Minibinder designs against an integrating conjugative element protein from Pseudoalteromonas

Target sequence: MIVEILFASVVIADFGSTHSIQNYYNFEQSQSKPVKTATVESVKKELGNRFPFETNLAIGEVKTKELSEKFKYMNMAIVGDDPTSLNWLKRNFNRLRDSNAVIAVISVESQSRFDYIKDTVFKAGANVALLDSSFLNGEVVNYPAWILNGRVYQ

Starting binder sequence: SLLDEIKELVQTITRYVNEIARISRAALESGMSEEAKAEVKRLAEEAVQIAQNFKNKHPGESKLVFFLQSAIILAM

Backbone model:
């Protein structure tokens, strides 16, 4: 329940625009390939291979503004692993936690740096996600930021 | 429709992630028992495979599926 609306909001925001580009190779393989399985261990390996997670957003000032309707149900902090993001997260943590915001890490150099953020945030009572920033669709171009009820704040 | 199937998948995975999170938070004060660890692992394996079955049916949605599978791993 804690993250139900937030995960749904992220998926709707990401897929409420034009859906993902059709991958020609994946489509061809699906038509002719046997059913594949996945395990916790295989996903952990795939996730580990995706680091570093990078973003086109820049660390900087965020002015309060309205976002498009697809963000209206979102409650999410957008952060990186940089000192500016981490200090901002410390200053705002109680408000974020108490509102049930998801802490979305969009830029992080390594799995160990991500794991530190995740373990610290989880122990302190909030939820963290690792997220590609493309769902922001150019409407938010700087971080750290807080998206709440269709608006972005810093 | 594909959108309806996506909504159902997201709702299903969210239920798994919430239950894993509930178990993990209950364990913060008292530690995680071997029974709790096994239940978290069982839930995660089920959810990962549910998402994988969706990917097998809809290979163009591999980005969505990886996001959901990563959320499962991160809830553990």
């Amino acid at each position: 329940m804690i993250v139900e609306i937030l995960f749904a909001s992220v998926v709707i925001a990401d897929f409420g625009s034009t859906h993902s580009i059709q991958n020609y190779y994946n489509f061809e393989q699906s038509q002719s390939k046997p059913v594949k399985t996945a395990t916790v261990e295989s996903v952990k390996k795939e996730l580990g291979n995706r680091f570093p997670f990078e973003t086109n957003l820049a660390i900087g000032e965020v002015k309060t503004k309205e976002l498009s309707e697809k963000f209206k149900y979102m409650n999410m902090a957008i952060v990186g692993d940089d000192p500016t993001s981490l200090n901002w997260l410390k200053r705002n943590f109680n408000r974020l936690r108490d509102s049930n915001a998801v802490i979305a890490v969009i830029s992080v150099e390594s799995q160990s740096r991500f794991d530190y953020i995740k373990d610290t945030v989880f122990k302190a009572g909030a939820n963290v996600a690792l997220l590609d920033s493309s769902f922001l669709n150019g409407e938010v171009v700087n971080y750290p930021a807080w998206i709440l009820n269709g608006r972005v704040y810093q | 429709s594909l959108l309806d199937e996506i909504k159902e998948l997201v709702q299903t995975i969210t239920r798994y992630v919430n239950e894993i999170a509930r178990i993990s938070r209950a364990a913060l004060e008292s530690g995680m028992s071997e029974e709790a660890k096994a239940e978290v692992k069982r839930l995660a394996e089920e959810a990962v495979q549910i998402a994988q079955n969706f990917k097998n049916k809809h290979p163009g949605e591999s980005k969505l599926v990886f996001f959901l599978q990563s959320a499962i791993i991160l809830a553990m």

Every structure and every effect on binding described here is a computed prediction, not a measurement.

1. Does the binder loop edit P59T increase, decrease or preserve predicted binding relative to the parent sequence, meaning the best design so far? Result: It decreases it greatly. Binder Pro59 only grazes target Asn26 and Phe27, yet the threonine design has no reliable pose. Proline restricts the backbone and may hold this loop in shape. The parent keeps Pro59.

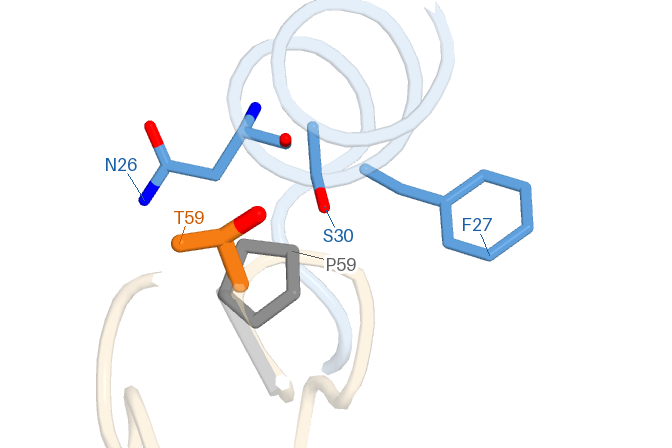
P59T laid onto the parent pose near target Asn26, Phe27 and Ser30, with the old side chain gray, the new one orange and target residues blue. These views use one predicted model apiece and draw its polar contacts as dashes; the text counts only contacts that most of the models share.

2. Is the design a worse predicted binder after L64I, in its third helix? Result: No, it is expected to bind about the same. Binder Leu64 rests on target Val11 and Phe15. Isoleucine finds no steady partner, while binder Leu3 picks up Phe15, perhaps compensating. The edit is not kept.

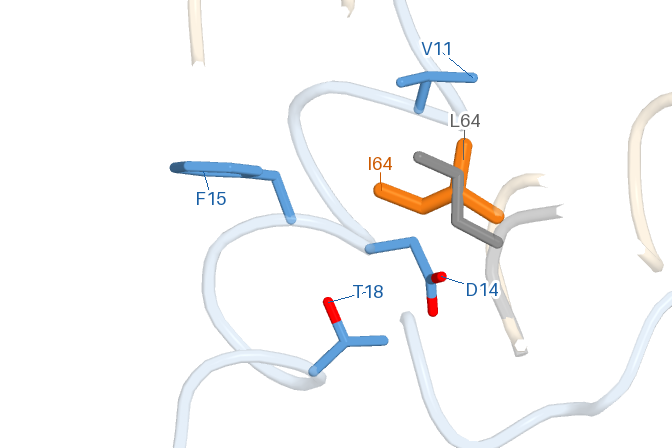
L64I with target Val11, Asp14, Phe15 and Thr18.

3. Good or bad for predicted binding: E45N, in the binder's second helix? Result: Very bad. Binder Glu45 lies against target Thr39 and Val40 and hydrogen-bonds to the Val40 backbone. The shorter, neutral asparagine still holds Val40 but loses Thr39. Binder Arg25 also leaves target Gly125, and binder Leu64 leaves target Val11. Glutamate's reach or charge may matter, though these modest changes hardly explain so large a drop. Glu45 stays.

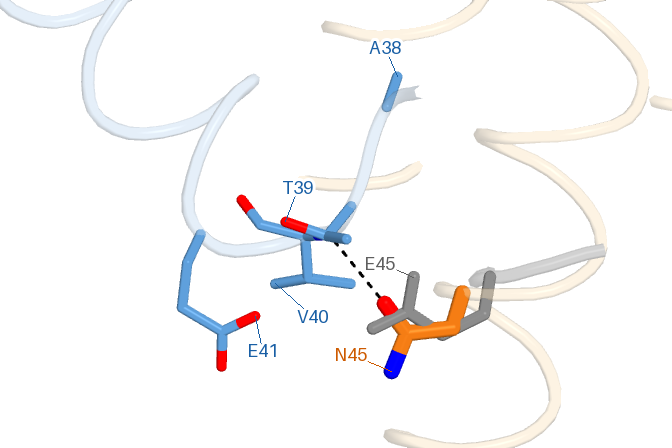
E45N with target Ala38, Thr39, Val40 and Glu41.

4. How should V10K, in the binder's first helix, rank against the parent sequence in predicted binding? Result: Below it. Binder Val10 sits on target Ala8 and Val11, a nonpolar patch that probably suits a charged lysine poorly. Lys10 makes no lasting contact and the pose shifts. Binder Phe67 gains target Ile12, but the first helix loses contacts with target Glu4, Phe122 and Gly125. The edit is dropped.

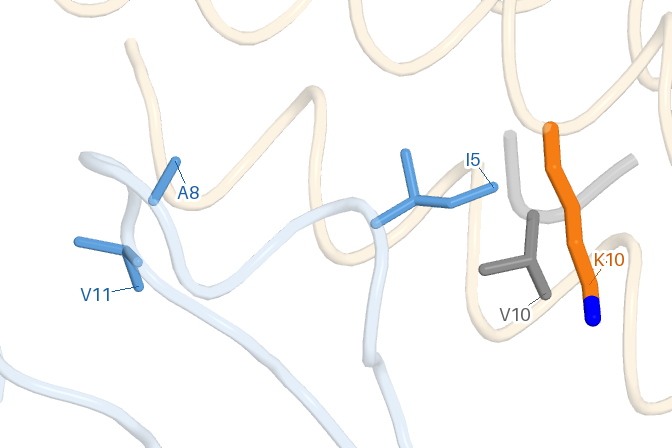
V10K with target Ile5, Ala8 and Val11.

5. Should the design with N56L, P59A and E61H be considered a predicted downgrade? Result: Yes, a large one, with no dependable pose. Binder Asn56, in the second helix, touches target Val35 and Lys36 and hydrogen-bonds to the Lys36 backbone, which a leucine side chain cannot do. In the binder's loop, Glu61 merely brushes target His19, and Pro59 is again removed. The blame cannot be divided among the edits, and none is kept.

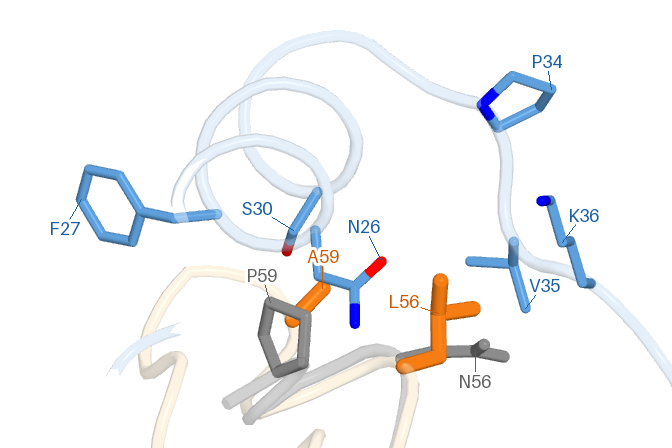
N56L and P59A laid onto the parent pose near target Asn26, Phe27, Val35 and Lys36.

6. Is predicted binding increased, decreased or unchanged by T14E, in the binder's first helix? Result: Sharply decreased. Binder Thr14 lies against target Glu4, and with glutamate the complex has no convincing arrangement. Repulsion between the two acidic side chains is a plausible cause. Thr14 stays.

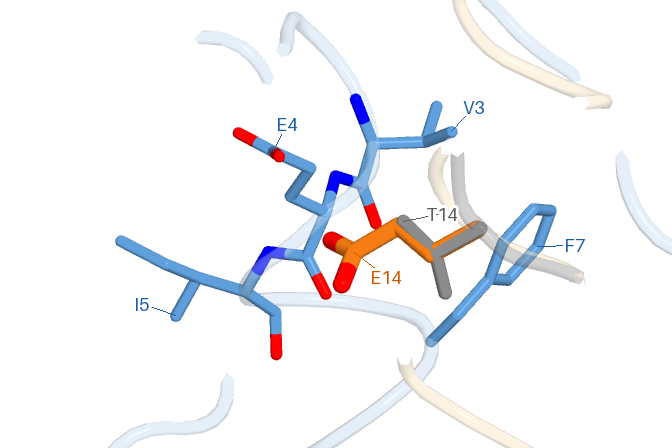
T14E laid onto the parent pose near target Val3, Glu4, Ile5 and Phe7.

7. Is the design expected to bind worse than the parent sequence after N18D, one turn further along that helix? Result: Yes, far worse. Binder Asn18 only skims target Met1, Val3 and Glu4, but the aspartate design yields no trustworthy pose. The two side chains are nearly the same size, so the added negative charge near Glu4 may be responsible. The edit is discarded.

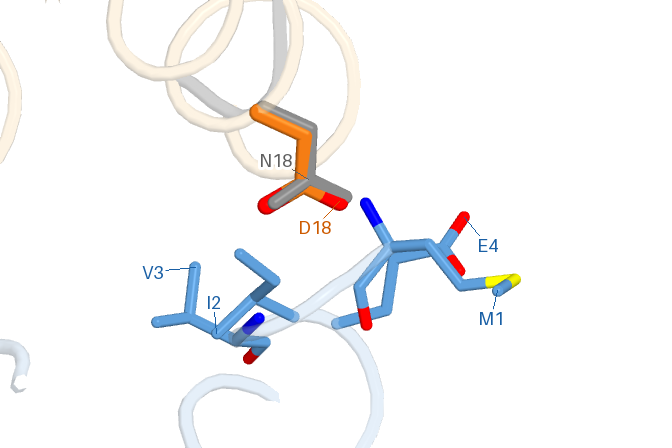
N18D laid onto the parent pose near target Met1, Ile2, Val3 and Glu4.

8. Good or bad for predicted binding: Q52P in the binder's second helix, with F67W and A71L in its third? Result: Very good, and this design becomes the parent sequence. Binder Phe67 touched target Val11 and Leu131, while binder Ala71 touched target Phe7. In a shifted pose, Trp67 covers target Met74, Met76, Val102 and Leu131, and Leu71 meets target Val102 and Ala129. The larger side chains appear to suit this hydrophobic surface, formed largely by strands. Binder Pro52 just brushes target Ala38, where glutamine lay against both Thr37 and Ala38. The binder's first helix gives up target Glu4 and Val11 and gains Glu69 and Tyr73. This design alone cannot show which edit deserves the credit.

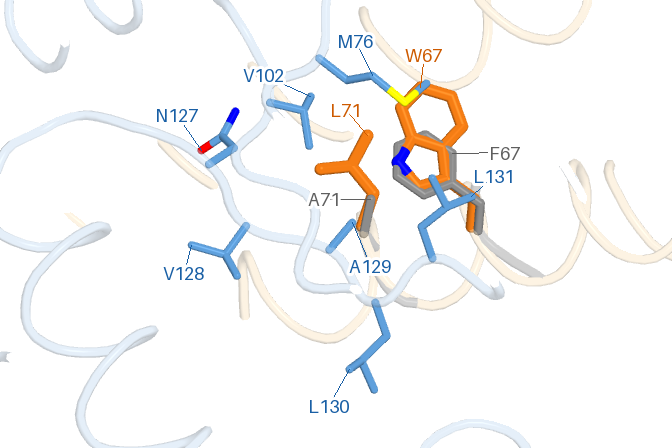
F67W and A71L, with the old binder laid onto the new pose, near target Met76, Val102, Ala129 and Leu131.

9. Where should the design with A21M, E45D and F66M, one edit in each binder helix, rank in predicted binding? Result: Far below the parent sequence, with no reliable pose. Binder Ala21 sits against target Phe122, where methionine may not fit. Aspartate shortens binder residue 45, which hydrogen-bonds to the target's Val40 backbone. Binder Phe66 loses the ring that lies among target Leu47, Arg50, Phe53 and Leu130. Any of these could be at fault, and all are dropped.

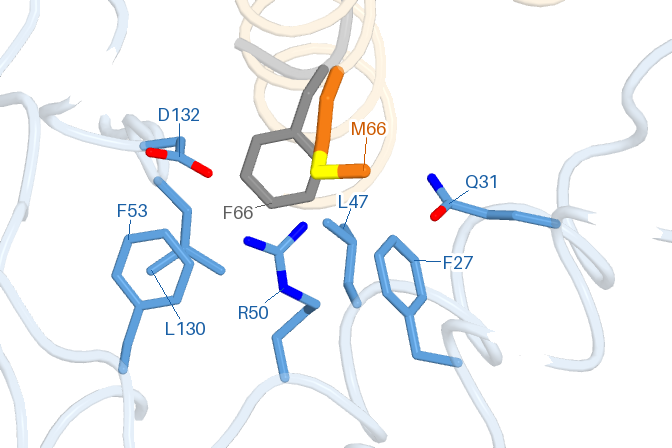
F66M laid onto the parent pose near target Leu47, Arg50, Phe53 and Leu130.

10. Are S24L, A44V and L74Y, again one per binder helix, together a predicted downgrade? Result: Yes, a severe one, and no credible pose emerges. Binder Ser24 touches target Phe122, binder Ala44 grazes target Val40, and binder Leu74 nestles among target Phe114, Lys118, Val128 and Ala129. Each edit adds bulk, so crowding is a reasonable guess, though its site is unknown. The parent is unchanged.

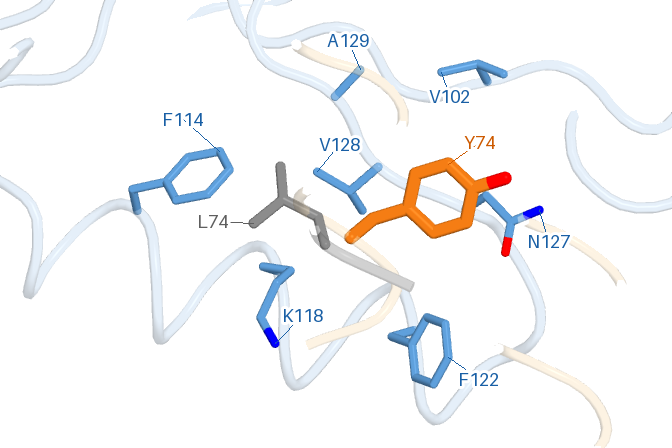
L74Y laid onto the parent pose near target Phe114, Lys118, Val128 and Ala129.

11. Do L3R and R25M in the binder's first helix, with V48L in its second, raise, lower or preserve predicted binding? Result: They lower it greatly, leaving the pose uncertain. Binder Leu3 rests on target Glu69 and Tyr73, and binder Val48 on target Ala38, Thr39 and Val43. Binder Arg25 hydrogen-bonds to target Asn127 and the backbones of Phe122 and Ala126. Methionine cannot reproduce that network, making R25M a suspect, but it is not tested alone. None is carried forward.

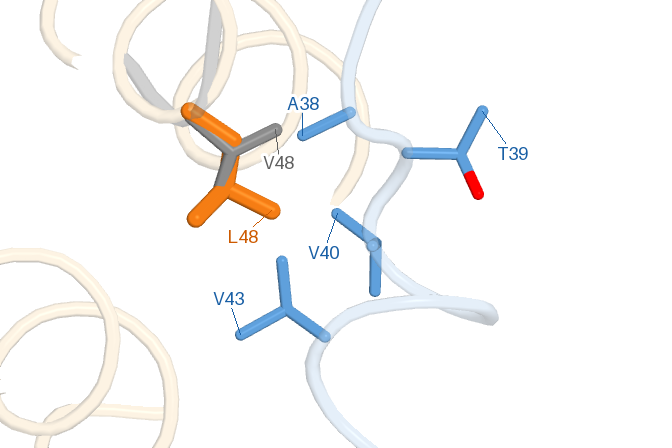
V48L laid onto the parent pose near target Ala38, Thr39, Val40 and Val43.

12. Is the design a worse predicted binder after P52Q, which restores the starting residue in its second helix? Result: No, it is expected to bind better and becomes the parent sequence. Binder Pro52 hardly reaches target Ala38, whereas glutamine lies against Thr37 and Ala38. Binder Glu45 regains target Thr39, and binder Asn56 hydrogen-bonds to the target's Lys36 backbone again, although binder Leu71 loses target Ala129. Proline probably distorted the helix that runs along this target loop, so design 8 seems to have improved despite Q52P.

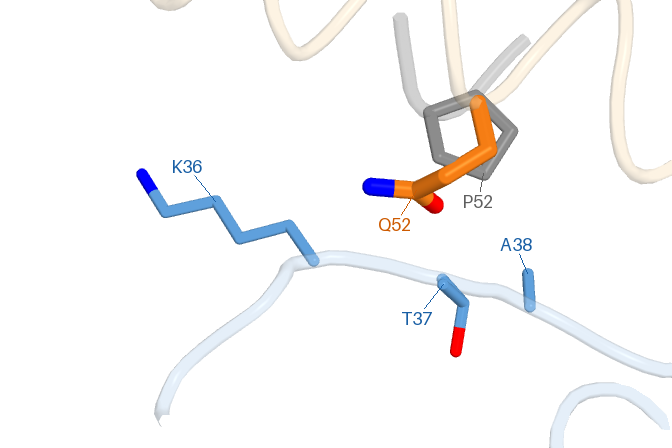
P52Q with target Lys36, Thr37 and Ala38.

13. Good or bad for predicted binding: W67F, a reversion in the binder's third helix? Result: Neither. Like tryptophan, binder Phe67 covers target Met76, Val102 and Leu131. It trades target Met74 for Ala129, and binder Leu64 takes over Met74. Either ring appears to serve, and the parent keeps Trp67. This design differs from the start only by A71L yet matches the improved parent, so that leucine is enough for the predicted gain.

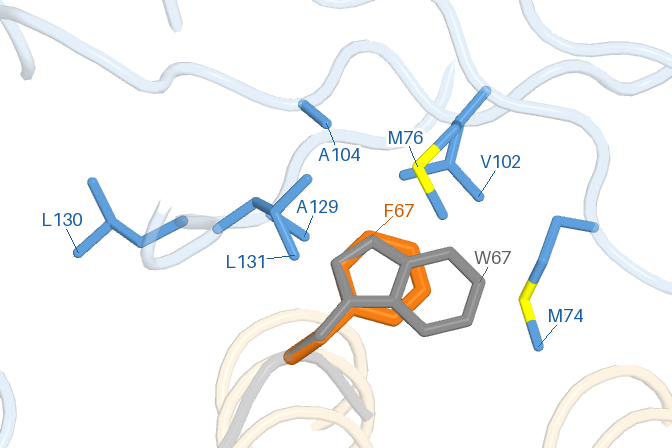
W67F with target Met74, Met76, Val102, Ala129 and Leu131.

14. How should S70N, in the binder's third helix, rank against the parent sequence in predicted binding? Result: Below it. Binder Ser70 fits against target Leu47 and Leu130 and hydrogen-bonds to the Leu130 backbone. Asparagine keeps all this and adds target Ala129, but its neighbors rearrange. Binder Phe66 loses both target leucines and binder Ile73 loses Leu47, while binder Leu71 and Leu74 gain Ala129 and Leu47, respectively. The larger polar side chain seems to disturb a snug hydrophobic fit. Ser70 stays.

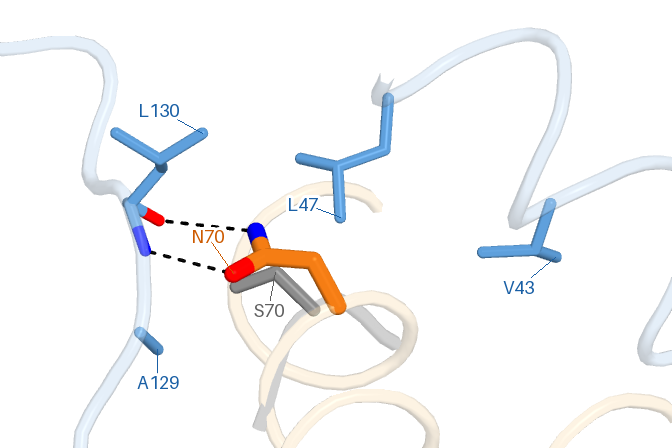
S70N with target Val43, Leu47, Ala129 and Leu130.

15. Should I73L, near the end of the same helix, count as a predicted downgrade? Result: No, essentially a lateral move. Binder Ile73 lies along target Val40, Val43, Lys44 and Leu47, all helical residues. Leucine retains all but Val40, suggesting that this surface accepts either hydrophobic shape. The parent keeps Ile73.

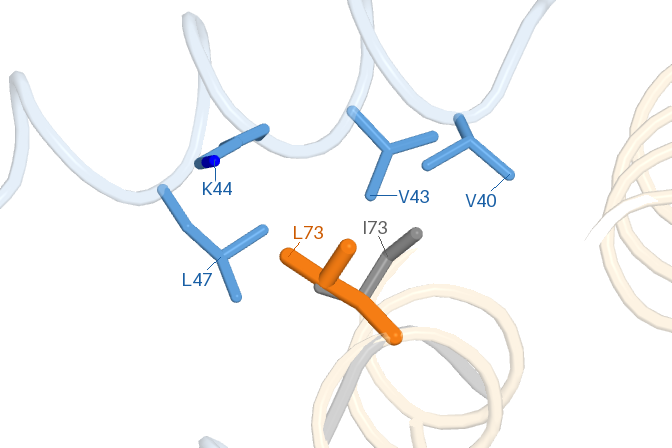
I73L with target Val40, Val43, Lys44 and Leu47.

16. Is predicted binding increased, decreased or unchanged by L28I, in the binder's first helix? Result: Essentially unchanged. Binder Leu28 leans on target Lys123, and isoleucine does the same, presumably because either can cover the lysine's nonpolar stem. The edit is not kept.

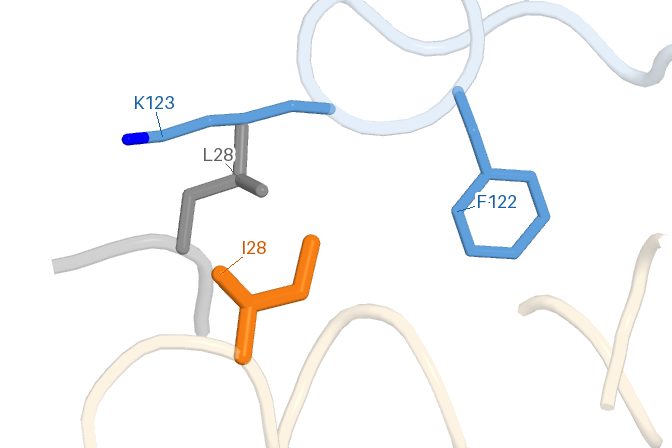
L28I with target Phe122 and Lys123.

The best overall is design 12, which carries F67W and A71L. It has a confidently modelled interface and is predicted to bind far better than the start.

Final binder sequence: SLLDEIKELVQTITRYVNEIARISRAALESGMSEEAKAEVKRLAEEAVQIAQNFKNKHPGESKLVFWLQSLIILAM

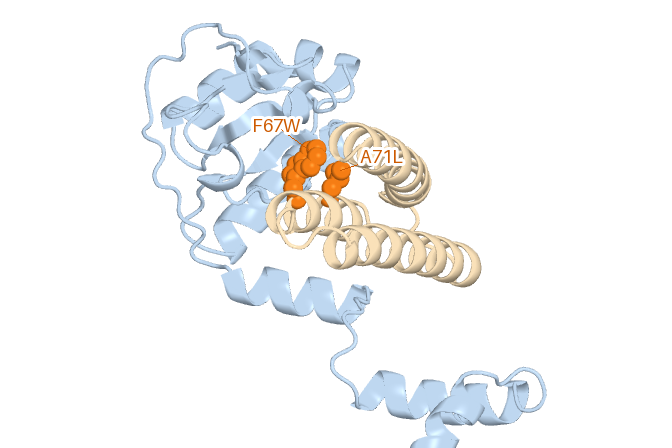
The whole final complex, with the target pale blue, the binder pale orange and side chains that differ from the start as orange spheres.

What does this target want from a binder? The predictions favor a largely hydrophobic third helix set against the target's strands and neighboring helices. The clearest gain comes from leucine at binder position 71, facing target Val102. Beside it, position 67 takes tryptophan or phenylalanine, position 73 takes isoleucine or leucine, and position 70 prefers a small serine bonded to the target's Leu130 backbone. Binder Phe66 and Leu74 also pack extensively, though their replacements are tested only in combinations.

The other helices add polar anchors. Binder Glu45, Gln49 and Asn56 hydrogen-bond to the target backbone between Lys36 and Val40, with Val48 and Gln52 packed alongside. Binder Arg25 bonds to the target around Phe122 and Asn127, while position 28 accepts leucine or isoleucine.

The predictions argue against proline at binder position 52, asparagine at 45 or 70, and replacing the loop's Pro59. In the starting pose they also disfavor lysine at 10 and acidic residues at 14 or 18, although those edits are untested in the final pose.